# Designing an antibody Fv against a Rhizobium DUF6894 protein

The target is a DUF6894 domain-containing protein from Rhizobium.

Target sequence: MSTVARYVFNLITPSGGVNDFAKAYYPSLDDARAEALLVAQELMSRAANQGRDVSSYYIEICNEERRTLSVVTFKQACD

Starting Fv, numbered sequentially along each chain: VH: EVTLKESGPALVKPTQTLTLTCTFSGFSISTSYMVAGWIRQPPGKALEWLANIWHNDEKVYNPSLKNRLTISKDTSKNQVVLTMTNMDPVDTATYYCARLRLLTFSVWGQGTMVTVSS VL: DIQMTQSPSSLSASVGDRVTITCLASEDIENSLAWYQQKPGKAPKLLIYAASTLASGVPSRFSGSGSGTDYTLTISSLQPEDFATYYCQQYNSLTLTFGGGTKVEIK

Predicted complex (target, then binder):
């Protein structure tokens, strides 16, 4: 029996979003949140280099049943 | 900057056990999202995934090789270790370690060539 | 295990050409697909993940597309530094698999 679970990451923007942006296996939601923070930081860095403000974006972390487990905002990744 | 470096013997005799070590610099293998893995590539051939290990010591192995593989961590040395038993000349390959992000291999070591021959 | 069939196994092209490489999965992998570039004597480099998302620092001439079982890597205008072997990799399963590779050679 595996102790890692699959997490689904959705990228949400004001004009819509990208469902199933990424999927990966982690031992806990805290691990999935840590990954989501890094993804948000990387996307913000790319957007800043393009002169774009993406601070309103967030990542929704779901289980395999598509239930929302957590949300990581790009503002949180600014900290 | 995160860097990885493989170390181990360049030459192994058939039936011997291979032990390879991957040393991480600039990143702690105890980090909560840490996933590391091993991949090999025989000369002129395709990449073949071997094993992954998570920070909490969860492990997954290539099913065709799982009876011969052990992946582990040495947290005090910031190292990930691969052991492969009963080496055969067909196991001659370059062995890479890598850090995974979202189950993709985002940072790779330089690779170490292991030759299995009498 | 999810099998990845990559085609062609090799191709010859000129600088400036548009190059297309395909990867077929034995089952739906739900866009859990990565592309790597490998030059001789070097470790592979991640180009694309999630089927279409460019990794950091990857030139915009690289693009990925596809869904379900069928995926494509495109290089819109081949540059001298793009002559390499390209691999796809699925991560829909915990047991990861690579395609057989596509060698892109100078014509």

All structures and binding outcomes here are computed predictions, not measurements.

## CDR-H3 and its neighbours

Q: Is VH N56->E / VH L102->D neutral for binding?

A: No, it is predicted to be very detrimental. In the starting design, VH N56 rests on target P27 and VH L102 against target F9, A22 and E35. The mutant cannot be placed reliably, but aspartate plausibly suits neither the nonpolar neighbours nor the acidic one.

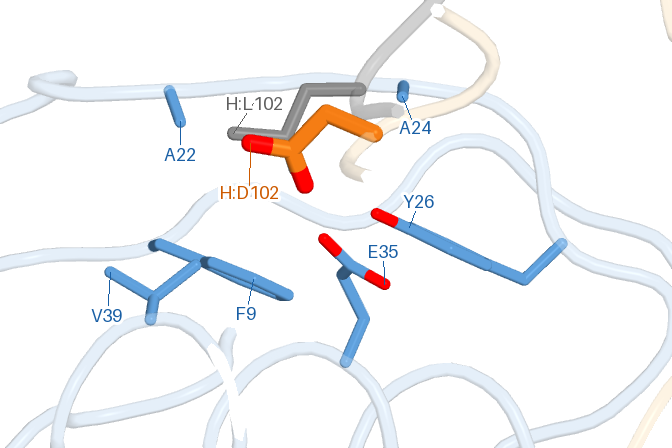
VH L102->D with target F9, A22, Y26 and E35, with the old side chain gray, the new orange and the target blue. Dashes in these pictures mark polar contacts in a single prediction; the description keeps to bonds found in a majority of the models.

Q: Does VH L103->S / VH S106->N improve binding?

A: Yes, predicted binding rises, making this the incumbent, the design later mutants build on. VH S103 still meets target A24 and trades leucine's packing against target Y25 for a hydrogen bond to its backbone. A small hydroxyl may suit this strand, though VH N106, without lasting contact, could help indirectly.

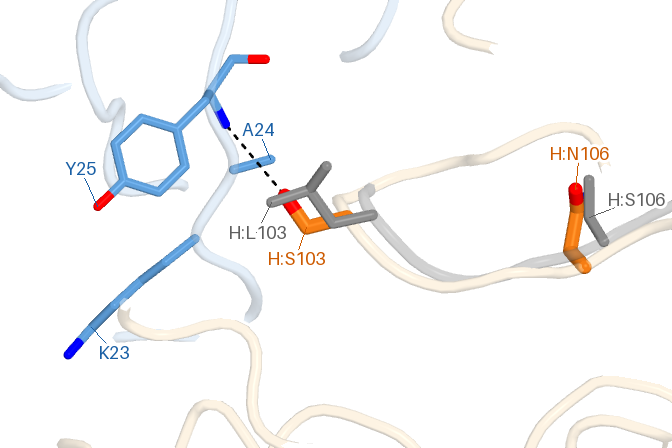
VH L103->S / VH S106->N with target K23, A24 and Y25.

Q: What is the binding consequence of VH R101->G / VH L102->Q / VH S103->L?

A: Greatly reduced predicted binding. Glycine gives up VH R101's salt bridges to target E35 and E42, while VH Q102 and VH L103 form backbone hydrogen bonds with target E35. The loop seems to shift without its positive anchor on this acidic helix.

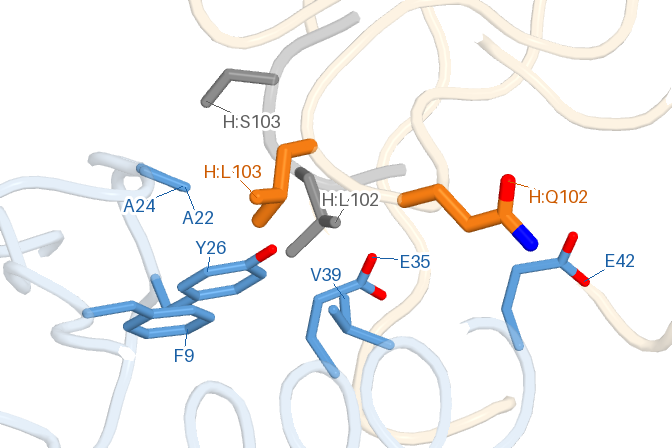
VH L102->Q / VH S103->L with target A22, A24 and E35, the old binder overlaid on the new pose.

Q: Is VH Y33->H / VH L102->F / VH S103->L neutral?

A: No, modelled binding is far worse. VH H33 keeps tyrosine's contacts, and VH F102 adds target F9 and A24, but the hydrogen bonds from VH positions 102 and 103 disappear. Extra bulk may unseat the loop.

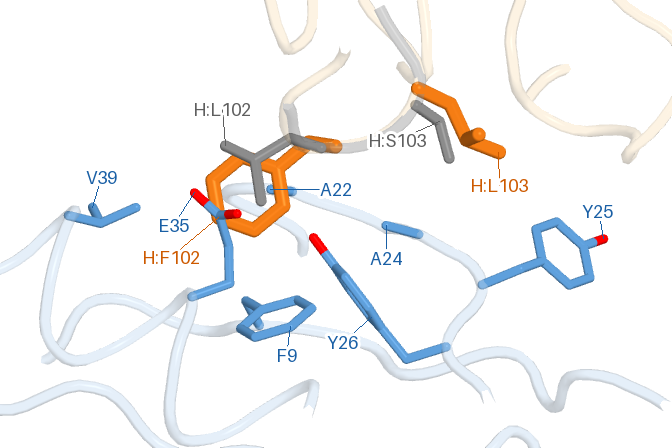
VH L102->F / VH S103->L with target F9, A24, Y25 and Y26.

Q: Does VH S32->N / VH R101->I / VL S32->Y strengthen binding?

A: No, predicted binding falls sharply. VH I101 touches target E35 but cannot form salt bridges, and VH S32's hydrogen bond to target D31 goes. VH R99 pairs with target E35 instead and VL Y32 lies against target A22 and K23, apparently without compensating.

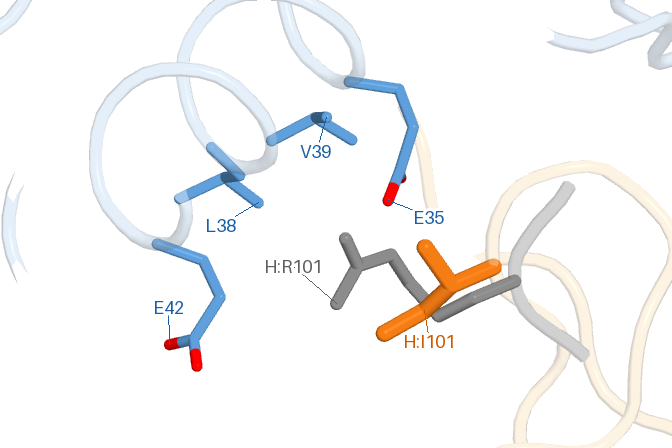
VH R101->I with target E35, L38, V39 and E42.

Q: How does VH S32->V / VH R101->S / VH S103->D / VL S32->R affect binding?

A: Predicted binding is much reduced. No dependable pose emerges, so causes are conjecture: the arginine pairing with target E35 and E42 is gone, and a new one may repel target R6 and K23.

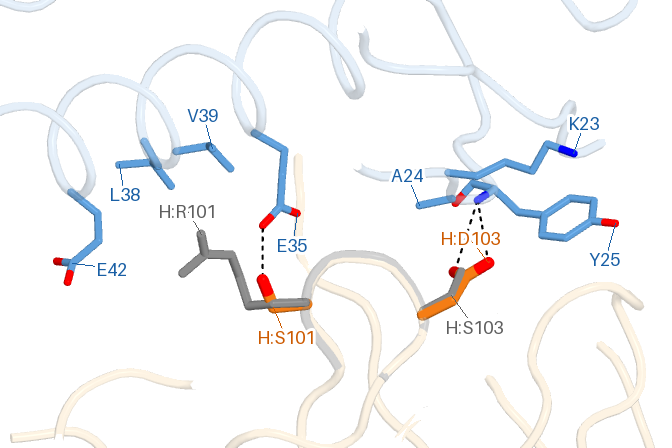
VH R101->S / VH S103->D with target A24, Y25, E35 and E42.

## CDR-H1 and the VL loops

Q: Is VH S32->D / VL E30->D neutral for binding?

A: No, it is predicted to be detrimental. VL D30 keeps the salt bridge to target K23 but loses target R6, perhaps because aspartate is shorter. VH D32 forfeits serine's hydrogen bond to target D31, a fellow acid.

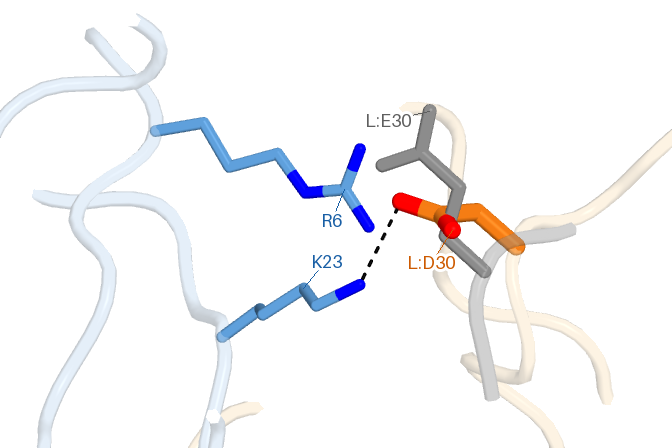
VL E30->D with target R6 and K23.

Q: Does VH Y33->H / VH V35->T / VL S32->D bind better?

A: Yes, modelled binding improves, and this becomes the incumbent. VL D32 forms salt bridges with target R6 and K23. VH H33 shifts toward target D30 and takes over from VH S32 in hydrogen bonding to target D31, while VH T35 only grazes target Y26. Either new polar pairing could help, but neither is isolated.

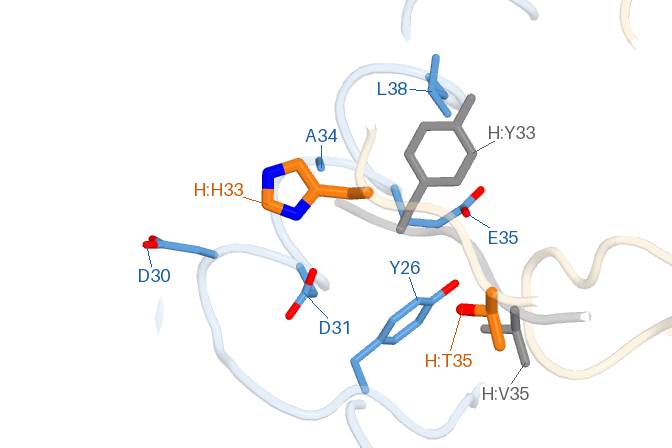
VH Y33->H / VH V35->T with target Y26, D30, D31 and A34.

Q: What does VH T35->P / VH S103->G / VL D32->S do to binding?

A: Predicted binding is about unaltered, so the incumbent stays. VH G103 loses the bond to target Y25, and VL S32 exchanges the salt bridges for a hydrogen bond to target R6. Neither lost interaction seems essential here.

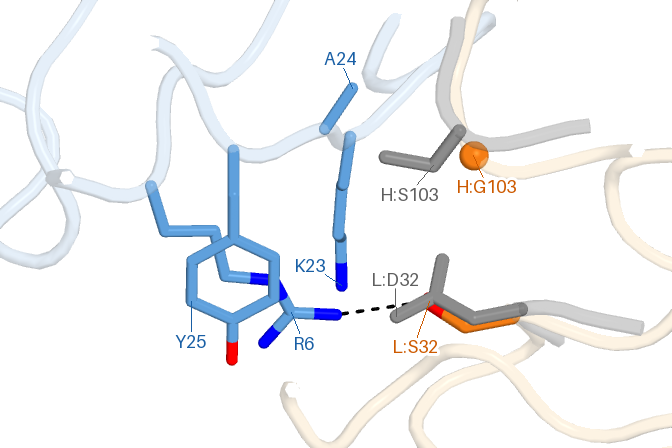
VL D32->S / VH S103->G with target R6, K23, A24 and Y25.

Q: Is VH R99->T / VL Y91->E neutral?

A: Yes, it is predicted to be roughly neutral, and is not kept. Both positions are peripheral: VH R99's faint contact with target L38 vanishes, and VL E91 skims target K23 without forming a salt bridge.

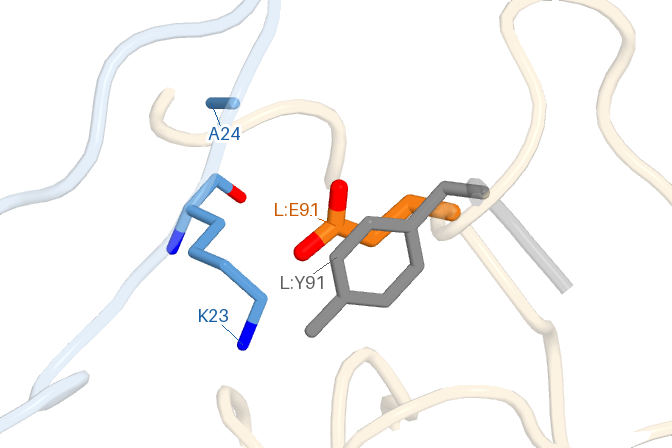
VL Y91->E with target K23 and A24.

Q: Does VL D32->Q / VL A50->I / VL S56->D / VL L94->I improve binding?

A: No, predicted binding weakens. VL I50 gains packing against target F21 and A22, VL D56 pairs with target R46, and VL I94 keeps leucine's partners. Losing VL D32's salt bridges together with the hydrogen bonds of VH H55 and VH S103 may outweigh the gains.

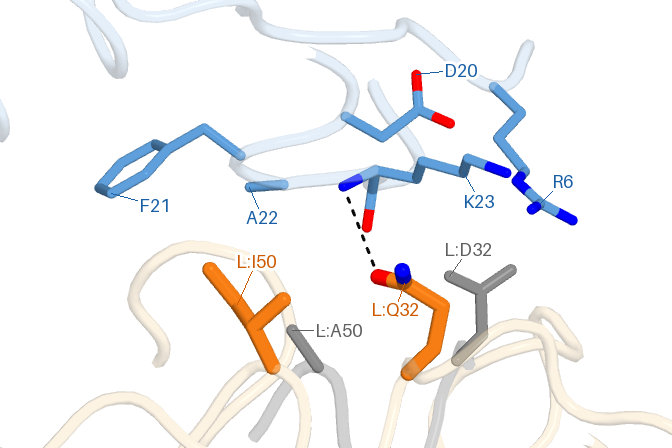
VL D32->Q / VL A50->I with target R6, F21, A22 and K23.

Q: What is the binding consequence of VH N56->I / VL S56->G / VL N92->D?

A: Much weaker predicted binding. Yet VH I56 still meets target P27, VL G56 stays marginal, and VL D92 gains a salt bridge to target R6. VH S103 loses its hydrogen bond, as it also does in neutral mutants, so the contacts leave this drop unexplained.

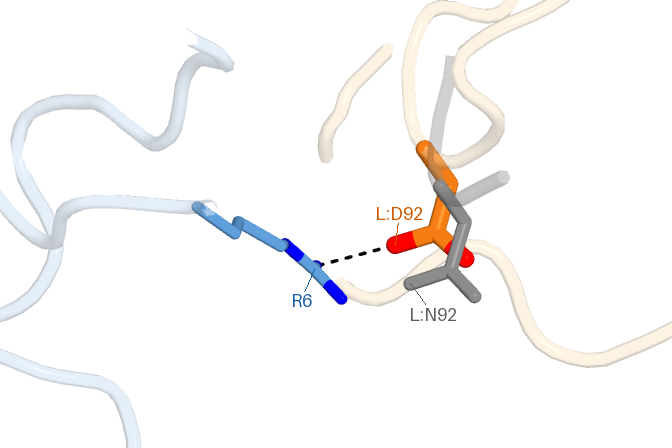
VL N92->D with target R6.

## CDR-H2 and the surrounding loops

Q: Is VH A36->I / VH E58->A / VL D32->S / VL S93->E neutral?

A: Yes, computed binding is about the same, and the incumbent stays. VH A58 replaces a hydrogen bond to target T3 with packing against target S2 and T3, while VH I36 and VL E93 make little or no contact. VL D32's salt bridges again appear dispensable.

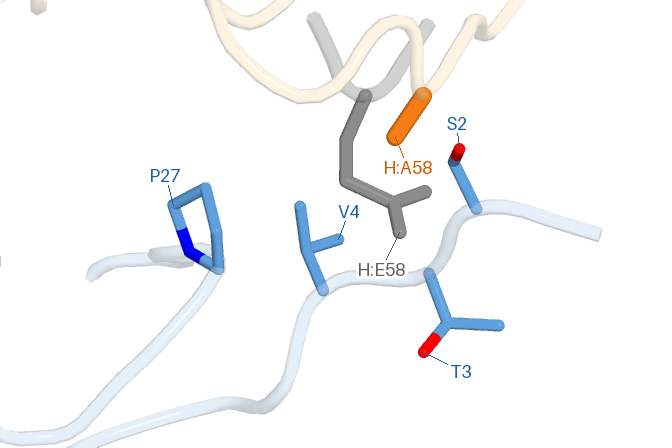
VH E58->A with target S2, T3, V4 and P27.

Q: Does VH W54->R / VH R101->Y bind better?

A: No, it is predicted to bind far worse, with no trustworthy pose. In the incumbent, VH W54 covers target V4, Y25, Y26 and P27. Arginine probably cannot replace that broad ring, nor tyrosine the charge of VH R101.

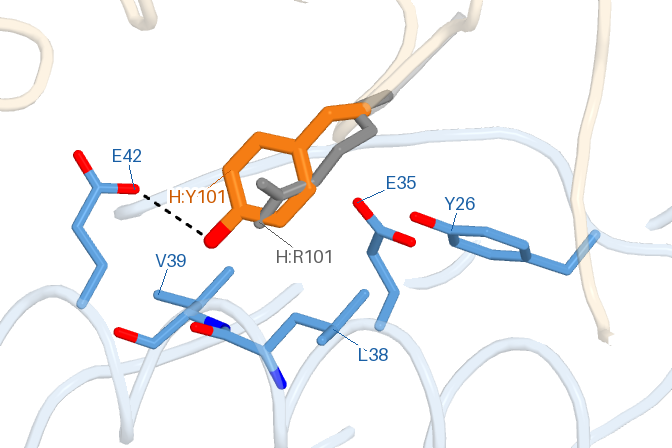
VH R101->Y with target Y26, E35, L38 and E42.

Q: How does VH R101->G / VH S103->L affect binding?

A: Modelled binding is greatly reduced. VH G101 loses the salt bridges to target E35 and E42, and VH L103 merely brushes target A22. VH R99 again pairs with target E35 and again seems a poor substitute.

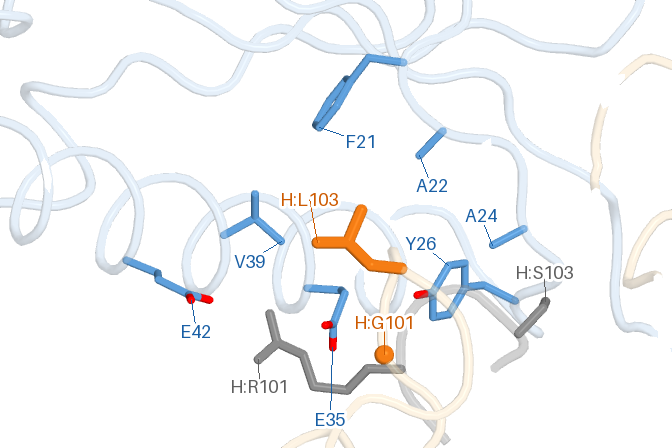
VH R101->G / VH S103->L with target A22, Y26, E35 and E42.

Q: Is VH S32->T / VH E58->S / VH N106->A / VL L96->F neutral?

A: No, it is predicted to be beneficial and becomes the incumbent. VH S58 gives up glutamate's hydrogen bond to target T3, and the other changed residues make no lasting target contact. VH L102 gains target V39, hinting at better loop seating, but the contacts offer no clear explanation.

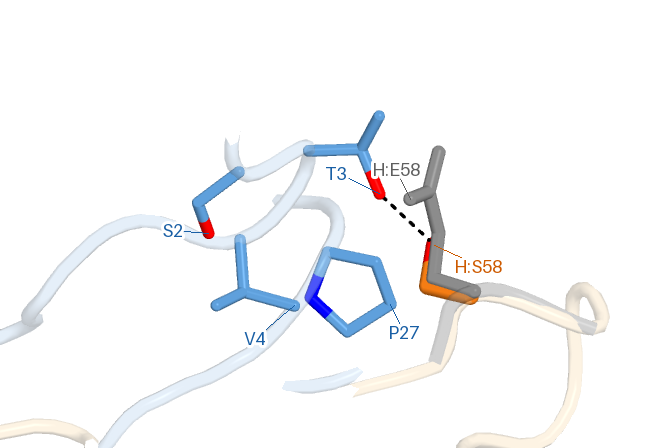
VH E58->S with target S2, T3, V4 and P27.

Q: Does VH T35->I / VL E30->L / VL L94->I strengthen binding?

A: No, predicted binding drops steeply. VL L30 loses the salt bridge to target R6, and VH H33 lets go of target D30 and D31. These losses may outweigh VH I35's packing against target Y26 and VL I94's new backbone hydrogen bond with target Y25.

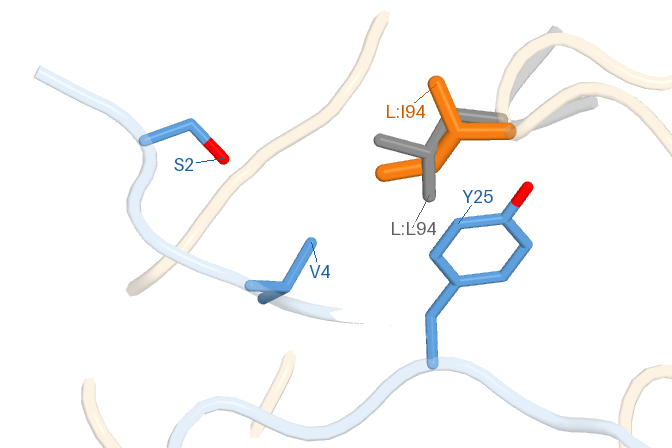
VL L94->I with target S2, V4 and Y25.

## The whole interface

The best design, predicted to bind far better than the start, carries VH S32->T / VH Y33->H / VH V35->T / VH E58->S / VH L103->S / VH S106->A / VL S32->D / VL L96->F.

Its sequence: VH: EVTLKESGPALVKPTQTLTLTCTFSGFSISTTHMTAGWIRQPPGKALEWLANIWHNDSKVYNPSLKNRLTISKDTSKNQVVLTMTNMDPVDTATYYCARLRLSTFAVWGQGTMVTVSS VL: DIQMTQSPSSLSASVGDRVTITCLASEDIENDLAWYQQKPGKAPKLLIYAASTLASGVPSRFSGSGSGTDYTLTISSLQPEDFATYYCQQYNSLTFTFGGGTKVEIK

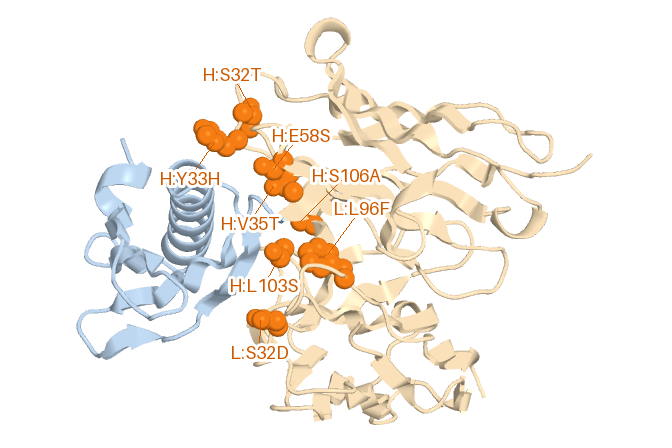
The final complex, target pale blue and binder pale orange, with side chains that differ from the start as orange spheres.

Changes always come in groups, so preferences at single positions are inferences. The predictions favor a positive VH R101 facing target E35 and E42, and a medium-sized hydrophobic VH L102 among target F9, A22, A24 and V39. Every mutant replacing either fares far worse.

Around target Y25, they favor aromatic VH W54, nonpolar VL L94, uncharged VL N92 and a small residue at VH 103. Target R6 suits the long acidic side chain of VL E30. VL D32 complements target R6 and K23 but appears optional, while VH H33 offers target D31 a hydrogen bond.

The predictions argue against removing the VH R101 charge, enlarging VH positions 102 and 103, shortening or neutralising VL E30, and assuming that an extra salt bridge makes a better design.